# Nanobody design against a ribonuclease P protein

The target is the protein component of ribonuclease P from Bacteroidota, part of the enzyme that trims the 5′ ends of precursor tRNAs.

Target sequence: MSQTFQKTEILKSKTVFGELVQKGASTKKHPFVLLWKKMENSQEFPIRIAFSVSKKRFPLAVDRNAMKRKIREIYRLNKNNWYAKLDANYAVLLIYTSNEKRKTAEMETQLKKVFDLFLSHAEPNC

Starting nanobody sequence: QVQLVESGGGSVQAGGSLRLSCAASGNTDDVALMGWFRQAPGKEREGVAALFDAVGATYYADSVKGRFTVSLDNAKNTVYLQMNSLKPEDTALYYCAARRDYTGGSMLDPSSYDYWGQGTQVTVSA

This is the structural model for those sequences.
Amino acid sequence: MSQTFQKTEILKSKTVFGELVQKGASTKKHPFVLLWKKMENSQEFPIRIAFSVSKKRFPLAVDRNAMKRKIREIYRLNKNNWYAKLDANYAVLLIYTSNEKRKTAEMETQLKKVFDLFLSHAEPNC
Amino acid sequence: QVQLVESGGGSVQAGGSLRLSCAASGNTDDVALMGWFRQAPGKEREGVAALFDAVGATYYADSVKGRFTVSLDNAKNTVYLQMNSLKPEDTALYYCAARRDYTGGSMLDPSSYDYWGQGTQVTVSA
Repeated sequence: MSQTFQKTEILKSKTVFGELVQKGASTKKHPFVLLWKKMENSQEFPIRIAFSVSKKRFPLAVDRNAMKRKIREIYRLNKNNWYAKLDANYAVLLIYTSNEKRKTAEMETQLKKVFDLFLSHAEPNC
Repeated sequence: QVQLVESGGGSVQAGGSLRLSCAASGNTDDVALMGWFRQAPGKEREGVAALFDAVGATYYADSVKGRFTVSLDNAKNTVYLQMNSLKPEDTALYYCAARRDYTGGSMLDPSSYDYWGQGTQVTVSA
């Protein structure tokens, strides 16, 4: 699969965001919180994802956007390994919860860990 | 392992106020959600309030909305429950609980929480 991050991989639905916050499953590996919901709808890719960085922790929009781009790039380079392990479709919200900037290698390690937990909970026999 | 210790329970007359505290210790870095539950004699444990700090969301049982407020002091790893306008039907053993990973269920479903305190008694006299 291509490593490009396509528009059909982006979670944009306001209704699904609300469902994730109210009823979504969750797991955490500091500095990441991952919420997910299994989707019944057909999707081109197994995951539709959104990325969030707290205004409370990063008041300047330029800092939040820089952090989001870094997290999105790590996701883009790793997503196909995770997609290959999924048999169902999911909506995912990935939240950065630290008030500190971190090196890319540390963030990648923890992002891989939180996705491994997601996989084990979402598809425990796969 | 996460340990939770409640305090602040006691006896109060109807219309009064109490503030419960729950100090969390141990491996708390990966706790995603904390909440308050209560159990009156002969009744099932029920959700009262929960806080999901990463998404900035609070959840309340209908019976306590507008009277109870949940909050978090991150520096002290302590969650609070401010209880105002107390009624005799609020009499119960109040538990603090924490959720690390997805376990299924709503934010106020006791079965979705992994760690529990010993409880603190609240008694509201007419």

The site covers the end of a target helix (Leu20 to Lys23), the strand that follows (Ala25 to Lys28), and nearby strand residues such as Val33 and Leu35. All three CDR loops of the starting binder touch the target. Residues are numbered sequentially along each chain, not by an antibody scheme.

Structures and outcomes here are all computed, with no laboratory measurement behind them. Each mutant is made from, and compared with, the baseline: the best design so far.

## Val31Gln and Gly104Ser

With Val31Gln in CDR1 and Gly104Ser in CDR3, predicted binding improves. Position 31 trades a backbone hydrogen bond to target Lys28 for packing against target Thr97. Ser104 grazes target Ala25, where glycine has no lasting contact. Among other shifts, binder Asp101 gains a salt bridge to target Lys29 and loses its hydrogen bond to Thr27. Neither change can be credited alone, and both enter the baseline.

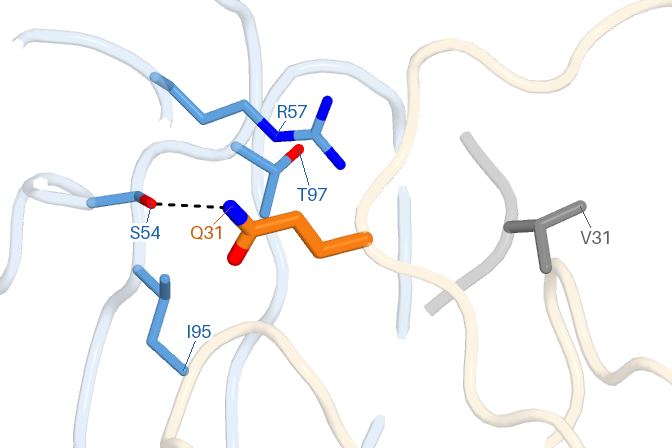
Val31Gln, with the old binder laid onto the new pose, shows the old side chain in gray, the new in orange, and target Ser54, Arg57, Ile95 and Thr97 in blue. Throughout, dashed lines are the polar contacts of just the one model drawn; some don't hold up in repeat predictions, and the text doesn't count them.

## Tyr59Val

Put simply, Tyr59Val is expected to leave this binder sticking about as tightly as before. In CDR2, tyrosine hydrogen-bonds to the backbone of target Val21 and rests against Gln22, while valine only brushes Gln22. This suggests that the hydrogen bond adds little net benefit. The baseline keeps Tyr59.

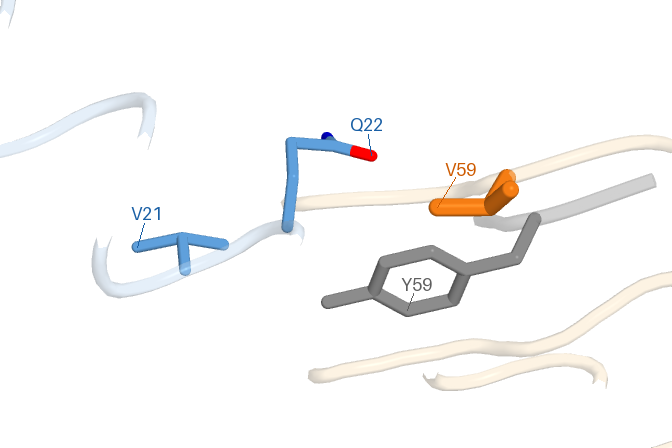
Tyr59Val is shown beside target Val21 and Gln22.

## Asp30Ile

Asp30Ile, applied to this binder, yields predicted binding about equal to the baseline's. The CDR1 aspartate lies against target Lys28 and His30 and hydrogen-bonds to the latter; isoleucine keeps only a faint contact with Lys28. Binder Asp29 and Arg99 gain contacts with that lysine, which may offset the loss. Asp30 stays.

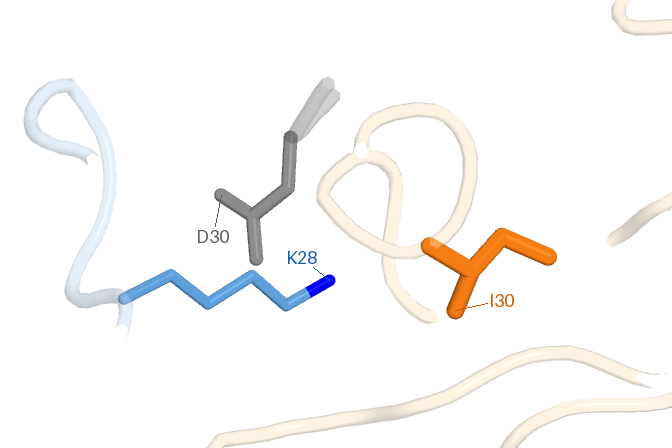
Asp30Ile is shown near target Lys28, with the old binder laid onto the new pose.

## Phe52Arg

With Phe52Arg in CDR2, modelled binding improves. Phenylalanine sits against target Val33 and Leu35. Arginine keeps the Leu35 contact and adds hydrogen bonds to the backbone of target Val21 and Gly24. Binder Arg99 also gains a bond to the Gly24 backbone, and the salt bridge from binder Asp101 moves from target Lys29 to Lys28.

The C-terminal end of a helix exposes carbonyl oxygens, which probably suits a long, positively charged donor. Arg52 joins the baseline.

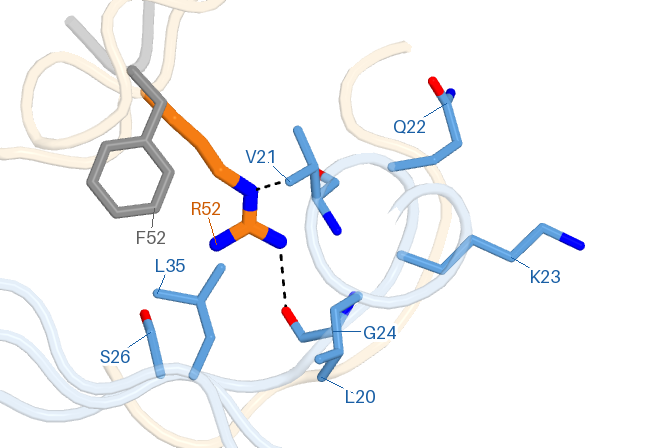
Phe52Arg is shown with target Leu20 to Gly24, Ser26 and Leu35.

## Arg52Gln

Arg52Gln is predicted to make this binder stick far less tightly. Glutamine loses both hydrogen bonds to the target backbone and scarcely reaches target Leu35. The binder shifts on the target, and its Arg99 loses the bond to target Gly24. Glutamine can donate hydrogen bonds, so the likely shortfall is reach, charge or both. Arg52 stays.

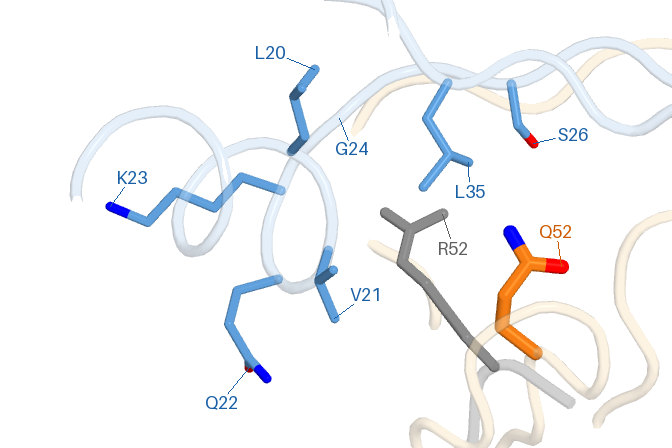
Arg52Gln is shown with target Val21, Gly24, Leu35 and their neighbors.

## Arg52Gln and Tyr59Trp

Arg52Gln and Tyr59Trp, applied together, yield a much looser predicted binder. Gln52 again lacks the bonds to target Val21 and Gly24. Trp59 lies against target Gln22 but lacks tyrosine's bond to Val21. Since Arg52Gln causes a large loss alone, tryptophan's own effect is unclear, except that it brings no rescue. Neither change is kept.

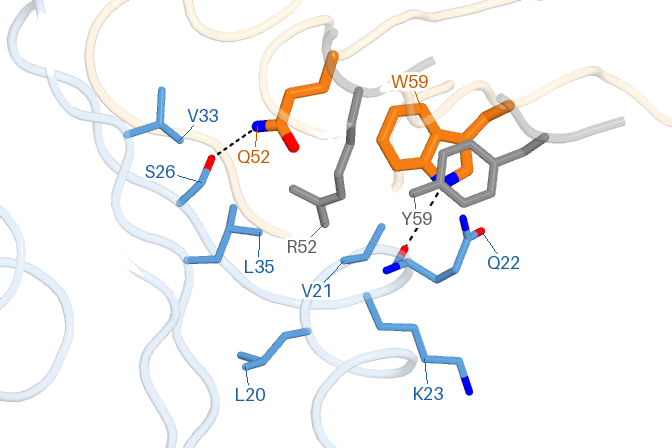
Arg52Gln and Tyr59Trp are shown with target Leu20 to Lys23, Ser26, Val33 and Leu35.

## Asp101Ala

With Asp101Ala in CDR3, computed binding weakens. Aspartate packs against target Ser26 and Thr27 and forms a salt bridge with Lys28. Alanine has no charge and only skims Ser26 and Thr27. Lost packing or lost charge could be responsible, and this mutant cannot separate them. The baseline is unchanged.

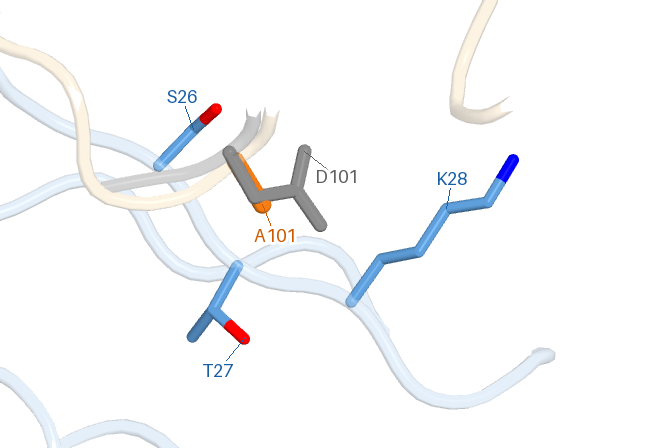
Asp101Ala is shown beside target Ser26, Thr27 and Lys28.

## Tyr102Gln

Put simply, Tyr102Gln is expected to make this binder stick less tightly. The CDR3 tyrosine pairs backbone to backbone with target Ser26, hydrogen-bonds to Thr27, and nestles against Thr27, Trp36 and His121. Glutamine retains only the His121 contact. The ring probably both covers this patch and helps hold the loop against the strand. Tyr102 stays.

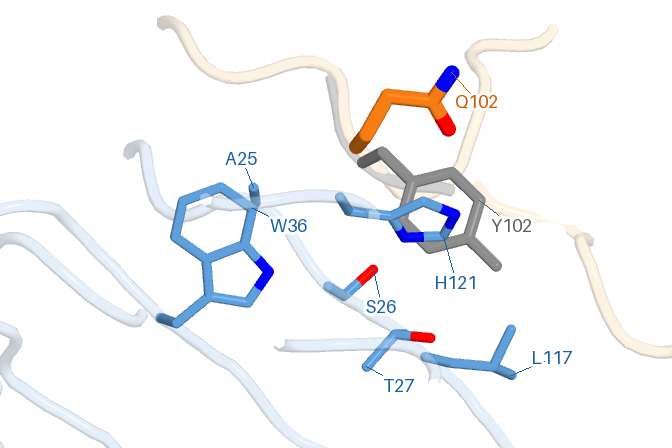
Tyr102Gln is shown with target Ala25 to Thr27, Trp36, Leu117 and His121.

## Arg52Asn

Arg52Asn, applied to the baseline, yields a far looser binder in the prediction. As with glutamine, the bonds to target Val21 and Gly24 vanish, contact with Leu35 fades, and the pose moves. A second neutral amide faring so poorly supports the inference that polarity alone is insufficient here. Arg52 is retained.

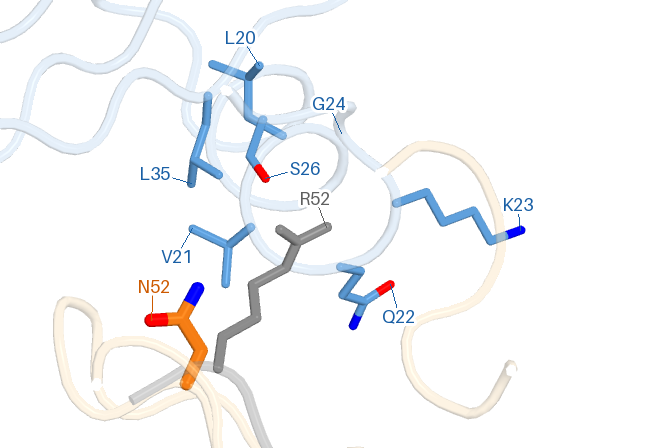
Arg52Asn is shown with target Leu20 to Gly24, Ser26 and Leu35.

## Gly105His

With Gly105His in CDR3, predicted binding weakens sharply. Glycine forms a backbone-to-backbone hydrogen bond with target Lys23, whereas histidine makes no stable contact with the target. Glycine fits tight spaces and adopts backbone angles that other residues disfavor, and either property may be what permits this bond. Gly105 stays.

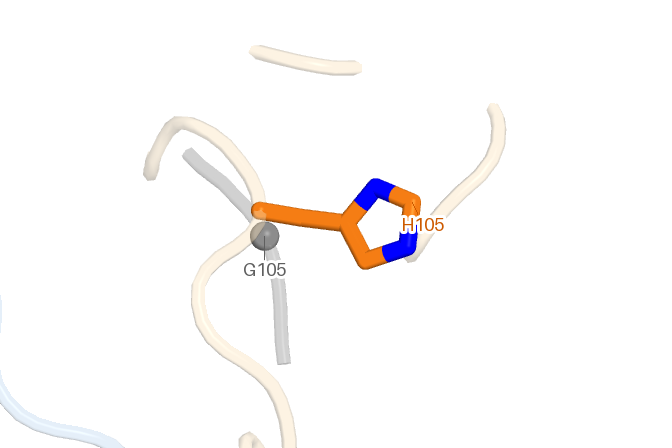
Gly105His is shown with the old binder laid onto the new pose and no target residue close enough to draw.

## Tyr59Phe

Tyr59Phe is predicted to make this binder stick more tightly. Removing the hydroxyl ends the hydrogen bond to target Val21, and the ring now packs against both Val21 and Gln22. Burying a hydroxyl costs its interactions with water, which the bond may not repay. This reading also fits the neutral Tyr59Val result on an earlier baseline, since valine sheds the hydroxyl but gives up the ring too. Phe59 is carried forward.

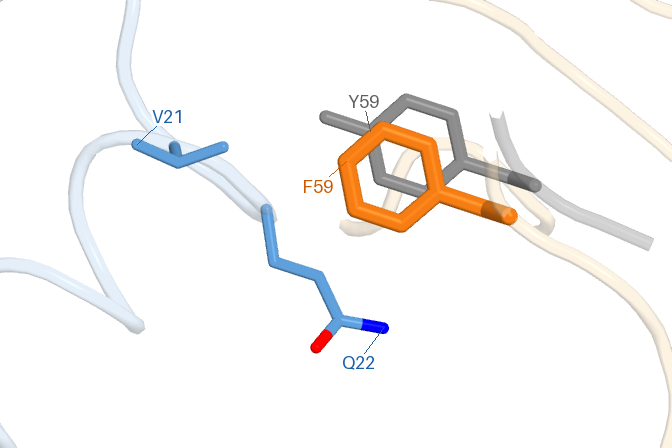
Tyr59Phe is shown beside target Val21 and Gln22.

## Asp101Leu

Asp101Leu, applied to this binder, yields tighter modelled binding. Leucine gives up the salt bridge with target Lys28, keeps packing against Thr27, and makes two hydrogen bonds from its backbone to target Ser26, one of them backbone to backbone. The gain comes even though binder Tyr102 loses its contacts with target Thr27 and Trp36.

Alanine and leucine both remove the charge, with opposite outcomes. Enough bulk to seat the backbone along the strand therefore seems more valuable than the salt bridge. Leu101 joins the baseline.

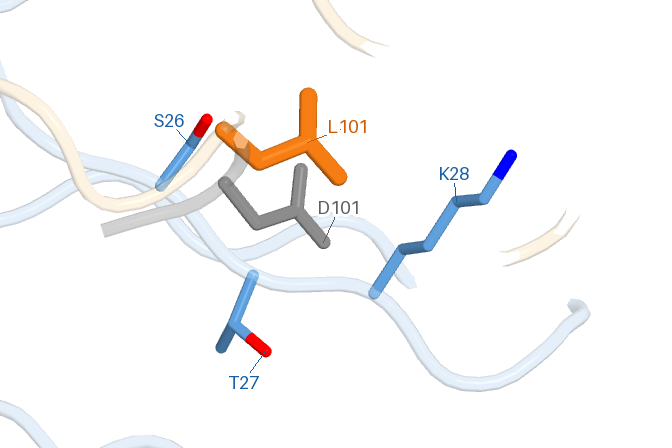
Asp101Leu is shown with target Ser26, Thr27 and Lys28.

## Met107Arg

With Met107Arg in CDR3, computed binding weakens greatly. Methionine pairs its backbone with that of target Gln22. The mutant cannot be placed reliably on the target, so there are no new contacts to explain the result. Repulsion from this lysine-rich target and a disturbed loop are only possibilities. Met107 stays.

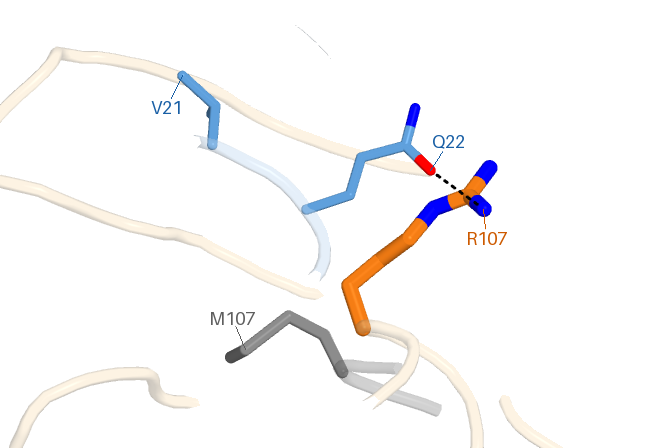
Met107Arg is shown near target Val21 and Gln22.

## Ser104Gln

Put simply, Ser104Gln is expected to leave this binder sticking much as before. Serine rests against target Ala25, while glutamine lightly touches Lys23 and Ala25. The longer side chain apparently finds little extra to hold. The baseline keeps Ser104.

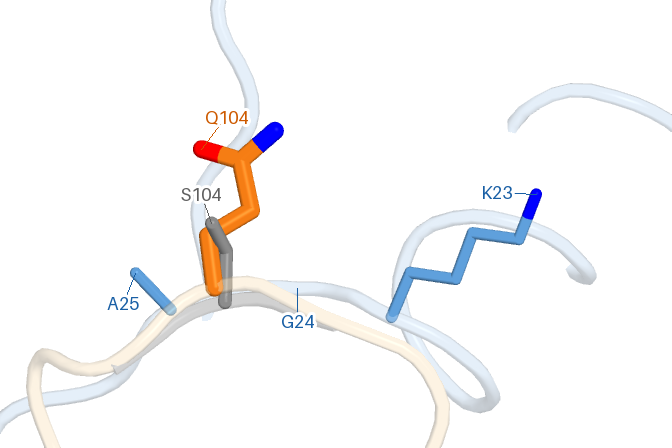
Ser104Gln is shown with target Lys23, Gly24 and Ala25.

## Leu101Ile and Tyr102Arg

Leu101Ile and Tyr102Arg, applied together, yield a far looser predicted binder. Ile101 preserves leucine's contacts and adds packing against target Ser26. Arg102 loses the backbone pairing with target Ser26 and the contact with His121, merely grazing Ala25 and Ser26. These contacts and the Tyr102Gln result point toward position 102, but neither change is tested alone. Both are dropped.

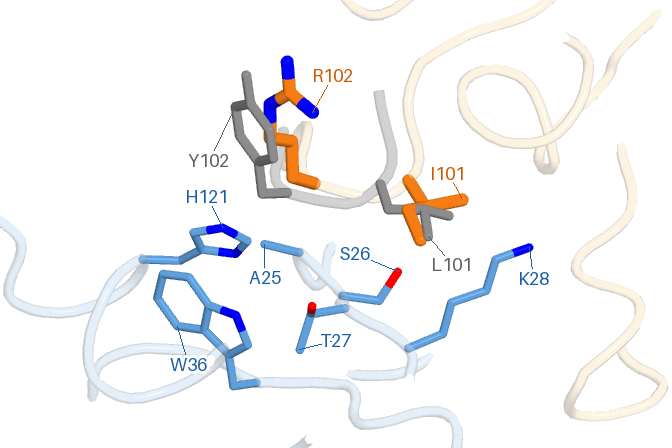
Leu101Ile and Tyr102Arg are shown with target Ala25 to Lys28, Trp36 and His121.

## The best design

The best design carries Val31Gln, Phe52Arg, Tyr59Phe, Asp101Leu and Gly104Ser. Its predicted binding is far better than the starting nanobody's, and its interface is modelled with confidence.

Final sequence: QVQLVESGGGSVQAGGSLRLSCAASGNTDDQALMGWFRQAPGKEREGVAALRDAVGATFYADSVKGRFTVSLDNAKNTVYLQMNSLKPEDTALYYCAARRLYTSGSMLDPSSYDYWGQGTQVTVSA

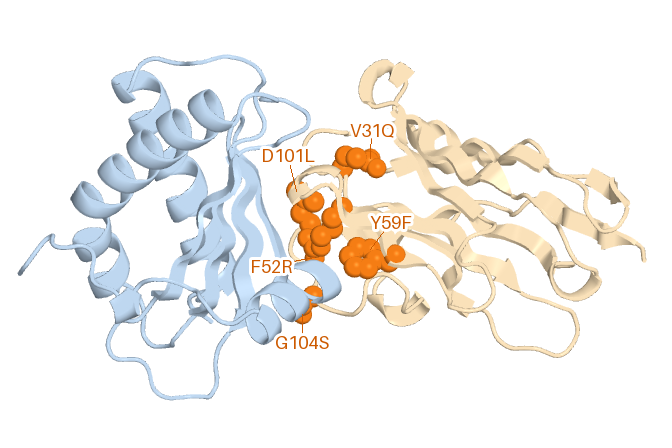
The whole final complex shows the target in pale blue, the binder in pale orange, and side chains that differ from the start as orange spheres.

## What this target wants from a binder

At the end of the target helix, the predictions favor a long, positive donor at binder position 52, where arginine reaches the backbone of target Val21 and Gly24. At position 59 they favor a nonpolar ring against target Val21 and Gln22.

From CDR3 they favor backbone hydrogen bonds: binder Leu101 and Tyr102 with target Ser26, Gly105 with target Lys23, and Met107 with target Gln22. These appear best supported by a bulky nonpolar residue at 101, an aromatic at 102 and glycine at 105. Binder positions 30 and 104 tolerate the replacements tried.

The predictions argue against shorter neutral amides at 52, alanine at 101, loss of the ring at 102, histidine at 105 and arginine at 107. They also caution against preserving every polar contact, since the best design gives up both a hydrogen bond at 59 and a salt bridge at 101.